Q: The target is an IS200/IS605 family transposase from Anaplasmataceae.

Target sequence: MDYKHSSHSTFDLKYHVVFCTKYRYRILTGEIAVRTREIIRETCVTNYVDIVSGNITPDHLHMLISMPPSIALSKLIQYIKGKSSRKLFQEFEQLKKRYWGQHLWARGYFAVTVGNVNSTDVQKYIEEQGVHHKHNNFNISEF

Starting nanobody: QVQLQESGGGLVQPGGSLRLSCAASGTILNPLLTGWYRQAPGKERELVASIFLNGNTEYAESVEGRFTISRDNVKNTLYLQMNSLKPEDTAMYYCRDFMRDSWGQGTQVTVSS

Folding the sequences together gives this model.
């Protein structure tokens, strides 16, 4: 298995990424969850990042993403957090008040690299989390 | 099924110290152990402390300066050093694996004279 091939067309960088709301307030529900998903999808498309699967829960989210080697994961997360924070505070006044218009997301994020052998298992895990929360959240398999 | 095991709780006098530990069972690979939570009787579970991959930490205002969160990446163990304990710190303390969105069973901390 040769997943370390440096030529651009055969190398697939996949990450399982997690980040959380500041204070773990359970705000990612309803319309806020929908908008968060839309903003993340748009940001990923703009940066040529494929979302393999994802799950938004009320206080954190999981994504399995496939990235081109030309963009750093930390930069993508910075774009996602910045854009989503700004737009969500503009669109949801009660959310803006709860955070005093600041720091929607906890600092930092969690990520592990995922090899091609592991990606199906990680994808199933993320999708199964969405199924357990289907009654309370939107279906996450549609990132 | 993933099992998280908190330990180190107990009965302690005000001003005392305790050190909590959280570990996953031996079959779990790469648990994401990032925070300690607590729940006092009749209250919601609340975040006490967090530690992130870059080493940054966050604390609830009520514990800042008294509690220190740390992680041993070799042992995959999360710690909470609790100093200068107060009666209002009495609660069941939990850790959480964010990769599996699972909780430990909790360890009771009771601060009483």

A: Every structure and binding effect here is computed, not measured.

Q: The first edit is F to M at position 98, in CDR3, numbering sequentially along each chain. Which binds more tightly, this design or the starting template?

A: This design, by prediction, so it becomes the template. Binder F98 lay against target C20 and H60, with a backbone hydrogen bond to H62. M98 sits against target V18 and H60, where a flexible chain may fit better than a ring.

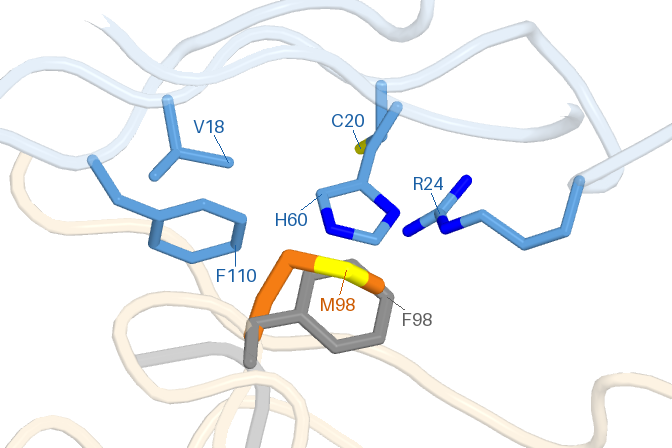
F to M at position 98, with the old side chain gray, the new one orange, and target residues including V18, C20 and H60 blue. Each close-up shows one of several predicted models, with close polar atoms joined by dashes; the text goes by what most predictions agree on, which may be fewer bonds.

Q: What does M to V at position 98 do to the strength of the complex?

A: It is predicted to weaken it greatly. Methionine reached target V18 and H60, whereas the valine design has no reliable placement. Shorter reach may matter in this template, which keeps M98.

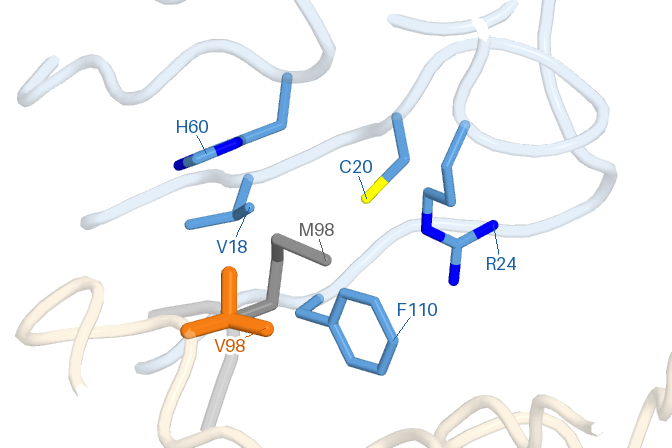
M to V at position 98, near target V18, C20 and H60.

Q: Does L to F at position 53, in CDR2, tend to improve or spoil binding?

A: Neither, in the predictions, so L53 stays. Leucine touches target F110 and A111, and phenylalanine only F110. The larger ring seems to add nothing.

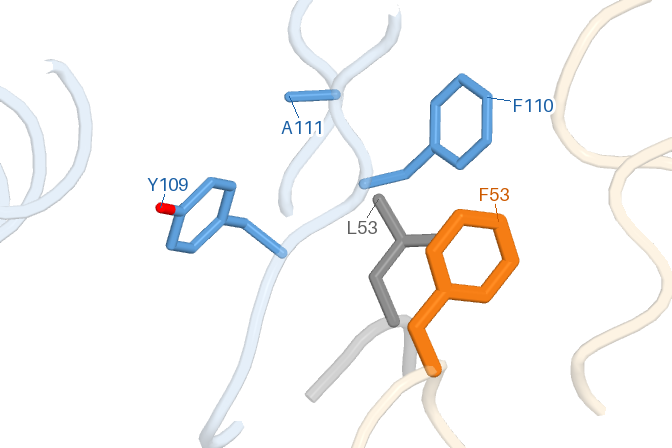
L to F at position 53, near target Y109, F110 and A111.

Q: Is binding lost with N to L at position 56, also in CDR2?

A: No, predicted binding improves, and L56 joins the template. Asparagine only grazed target R107, while leucine rests against it, plausibly using the nonpolar stretch of the arginine side chain.

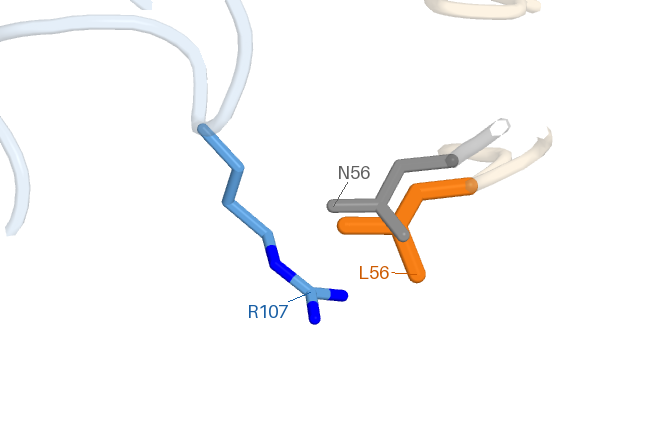
N to L at position 56, beside target R107.

Q: On this template, is binding lower or higher after M to V at position 98?

A: Lower, as modelled, so M98 stays. Valine touches target V18 and H60 but lacks methionine's backbone hydrogen bond to H62. Binder L32 also leaves target F110, and gains elsewhere, such as binder F52 against target Y109, apparently do not compensate.

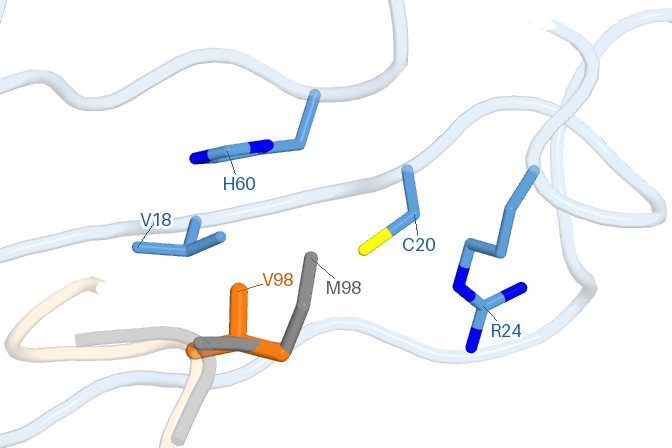
M to V at position 98, with target V18, C20, R24 and H60.

Q: Compare D to L at position 101, in CDR3, with the template: which binds more tightly?

A: The template, by a wide predicted margin. Binder D101 contacts target H60 and H133 and hydrogen-bonds to the latter. Leucine's side chain cannot make that bond, which may be why the design finds no convincing fit.

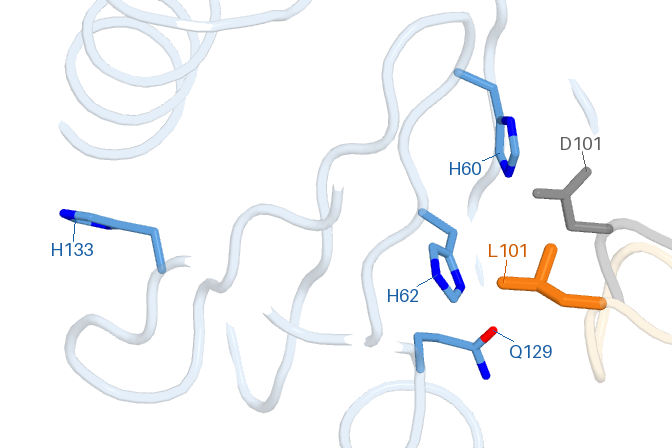
D to L at position 101, near target H60 and H133.

Q: What do R to N at position 96 and R to Y at position 100, both in CDR3, do to the complex?

A: They weaken it sharply in the predictions and are dropped. Binder R96 formed a salt bridge with target D59, despite the like charge of nearby R26. Binder R100 lay against target Y125, with backbone hydrogen bonds to Y125 and Q129. The new placement is uncertain, and neither edit can be blamed alone.

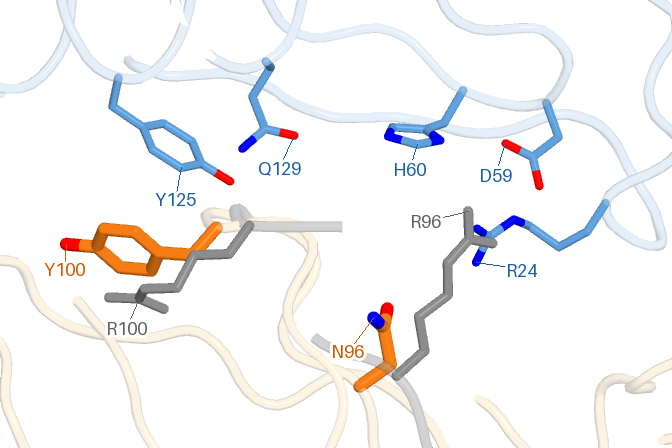
R to N at position 96 and R to Y at position 100, near target D59, Y125 and Q129.

Q: Do L to E at position 32, in CDR1, and E to F at position 58, in CDR2, improve or spoil binding?

A: They are expected to spoil it badly, so the template stands. Binder L32 covered target V18 and F110, while binder E58 paired with target K22 and hydrogen-bonded to the R107 backbone. No dependable complex emerges. Burying a charge or losing the salt bridge could each contribute.

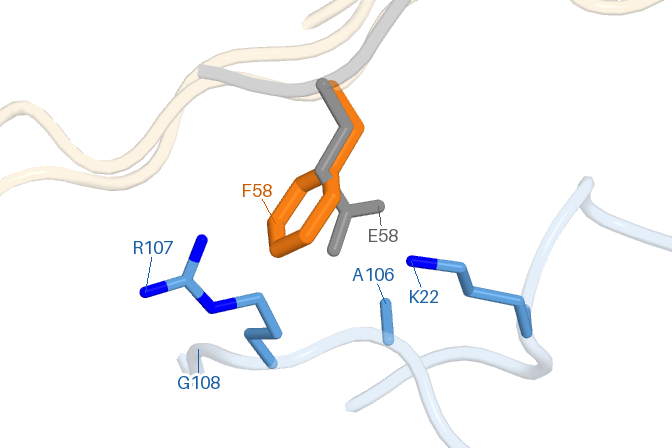
E to F at position 58, overlaid on the earlier pose, near target K22 and R107.

Q: Is binding lost with E to D at position 58 plus M to V at position 98?

A: No, the prediction is a gain, and both edits enter the template. The binder shifts: its D58 forms a salt bridge with target R24, where E58 reached K22, and its V98 keeps contact with target H60. Binder L29, L32 and F52 gain target D121, V122 and Y109 respectively, while some contacts go, including binder L56 with target R107. Valine alone hurt this same template, so the shorter acid probably favors a pose that accommodates it.

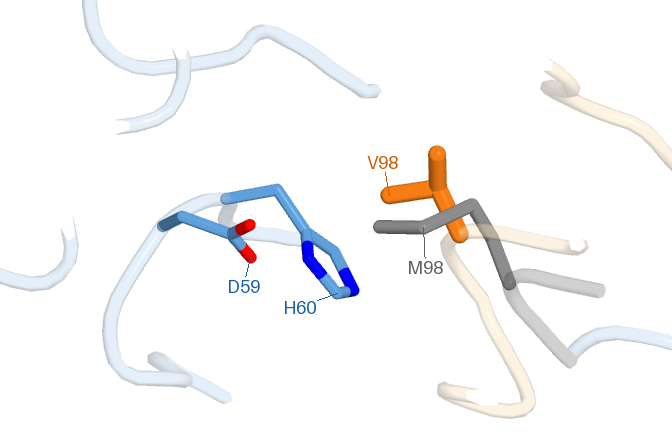
M to V at position 98, with the old binder overlaid on the new pose, near target D59 and H60.

Q: Is binding lower or higher after L to I at position 32 and T to N at position 34, both in CDR1?

A: Higher, as computed, and both carry forward. I32 keeps leucine's contacts with target V18, F110, V122 and Y125 but loses I126, and binder L33 now meets target C20. Neither residue at position 34 touches the target consistently. The contacts do not reveal which edit helps.

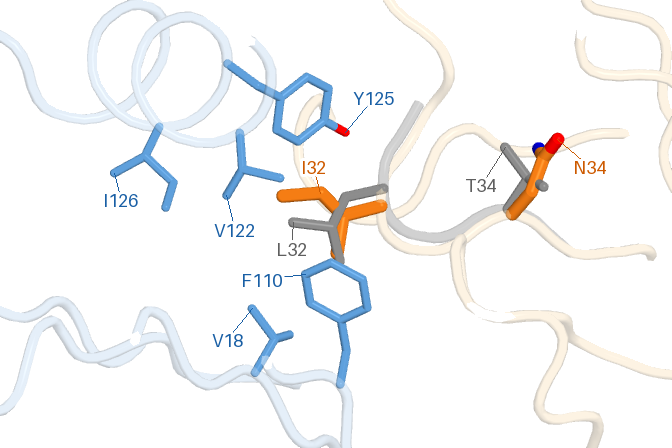
L to I at position 32 and T to N at position 34, with target V18, F110, V122 and Y125.

Q: Which binds more tightly, the template or a design with F to L at position 52, in CDR2, and V to T at position 98?

A: The template is predicted to, by far. Its F52 spans target V18, Y109 and F110, and its V98 meets target H60. The edited binder cannot be placed reliably. Leucine may cover too little surface, or threonine may be too polar.

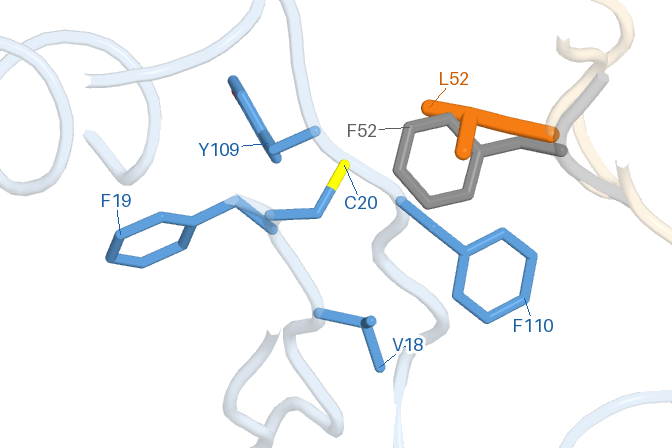
F to L at position 52, overlaid on the earlier pose, near target V18, Y109 and F110.

Q: What do I to F at position 32 and L to G at position 53 do to the complex?

A: They greatly weaken the modelled complex, so neither stays. F32 retains target F110 and Y125 but trades V18 and V122 for H16. G53 only brushes target F110, where leucine rested, and binder L29 loses target D121. Excess bulk at one position or too little at the other could be responsible.

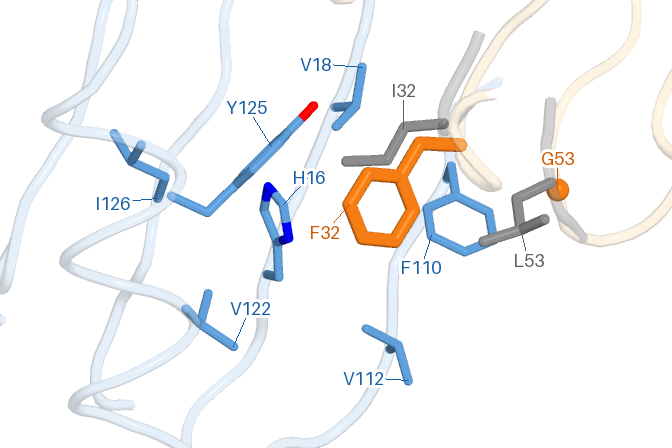
I to F at position 32 and L to G at position 53, near target H16, V18, F110 and Y125.

Q: Do L to Y at position 33, in CDR1, and R to S at position 100 tend to improve or spoil binding?

A: They severely spoil predicted binding and are left out. Binder L33 touched target C20, and binder R100 lay against target Y125 while pairing with E128. Tyrosine may crowd its site and serine cannot form the salt bridge, but there is no trustworthy structure to confirm either idea.

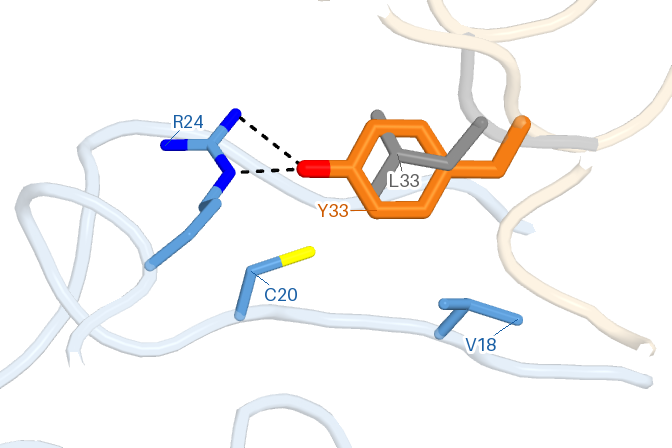
L to Y at position 33, near target V18, C20 and R24.

Q: Is binding lost with D to N at position 97, in CDR3?

A: Yes, computed binding declines steeply, so D97 stays. It hydrogen-bonds to target Y125, and with asparagine no clear binding mode appears. The two are similar in size, suggesting that the charged carboxylate matters, perhaps as the stronger hydrogen-bond acceptor.

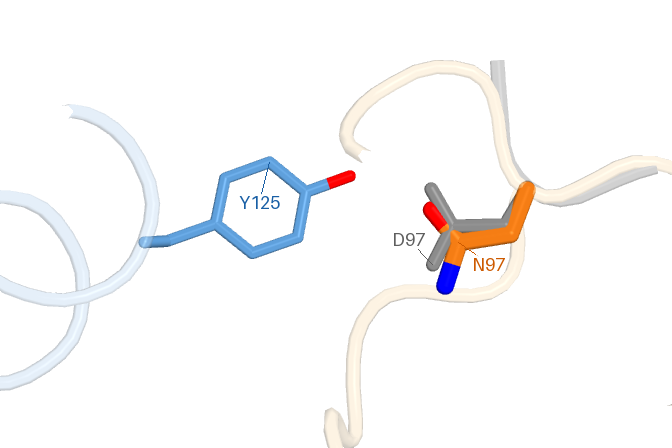
D to N at position 97, overlaid on the earlier pose, beside target Y125.

Q: Is binding lower or higher after I to P at position 32 and R to I at position 100?

A: Much lower, by prediction, so the template is unchanged. Binder I32 nestled among target V18, F110, V122 and Y125, and binder R100 engaged target Y125 and E128. The new contacts are too uncertain to describe. Proline may distort CDR1, and isoleucine at position 100 offers no charge.

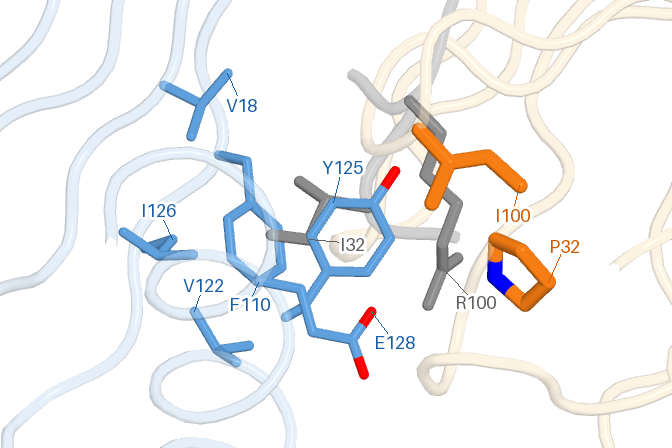
I to P at position 32 and R to I at position 100, overlaid on the earlier pose, near target V18, F110, Y125 and E128.

Q: Which design is best overall?

A: The one carrying I32, N34, L56, D58 and V98. It has a confidently modelled interface and is predicted to bind far better than the start.

Its sequence: QVQLQESGGGLVQPGGSLRLSCAASGTILNPILNGWYRQAPGKERELVASIFLNGLTDYAESVEGRFTISRDNVKNTLYLQMNSLKPEDTAMYYCRDVMRDSWGQGTQVTVSS

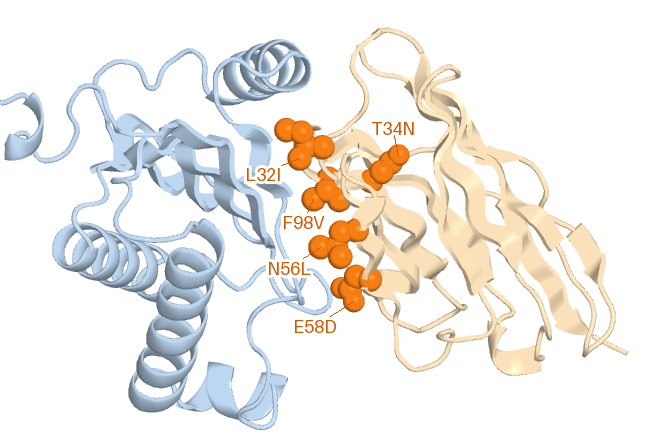
The final complex, with the target pale blue, the binder pale orange and side chains that differ from the start as orange spheres.

Q: What does this target want from a binder?

A: The predictions favor well-fitted nonpolar side chains over target V18, F110, V122 and Y125: a branched aliphatic at binder position 32, an aromatic at 52, and leucine or phenylalanine at 53. Binder L33 covers target C20, binder V98 and M99 meet target H60, and leucine is preferred to asparagine at 56. Position 98 depends on context, with valine favored only alongside D58.

Around that core, they favor matched polar partners: binder D58, R96, R100 and D101 with target R24, D59, E128 and R26 respectively, and binder D97 with target Y125. They argue against removing the acid at 97 or 101. Less certainly, because those edits came in pairs, they disfavor charge, proline or a ring at 32, tyrosine at 33, smaller residues at 52 or 53, and replacing R96 or R100.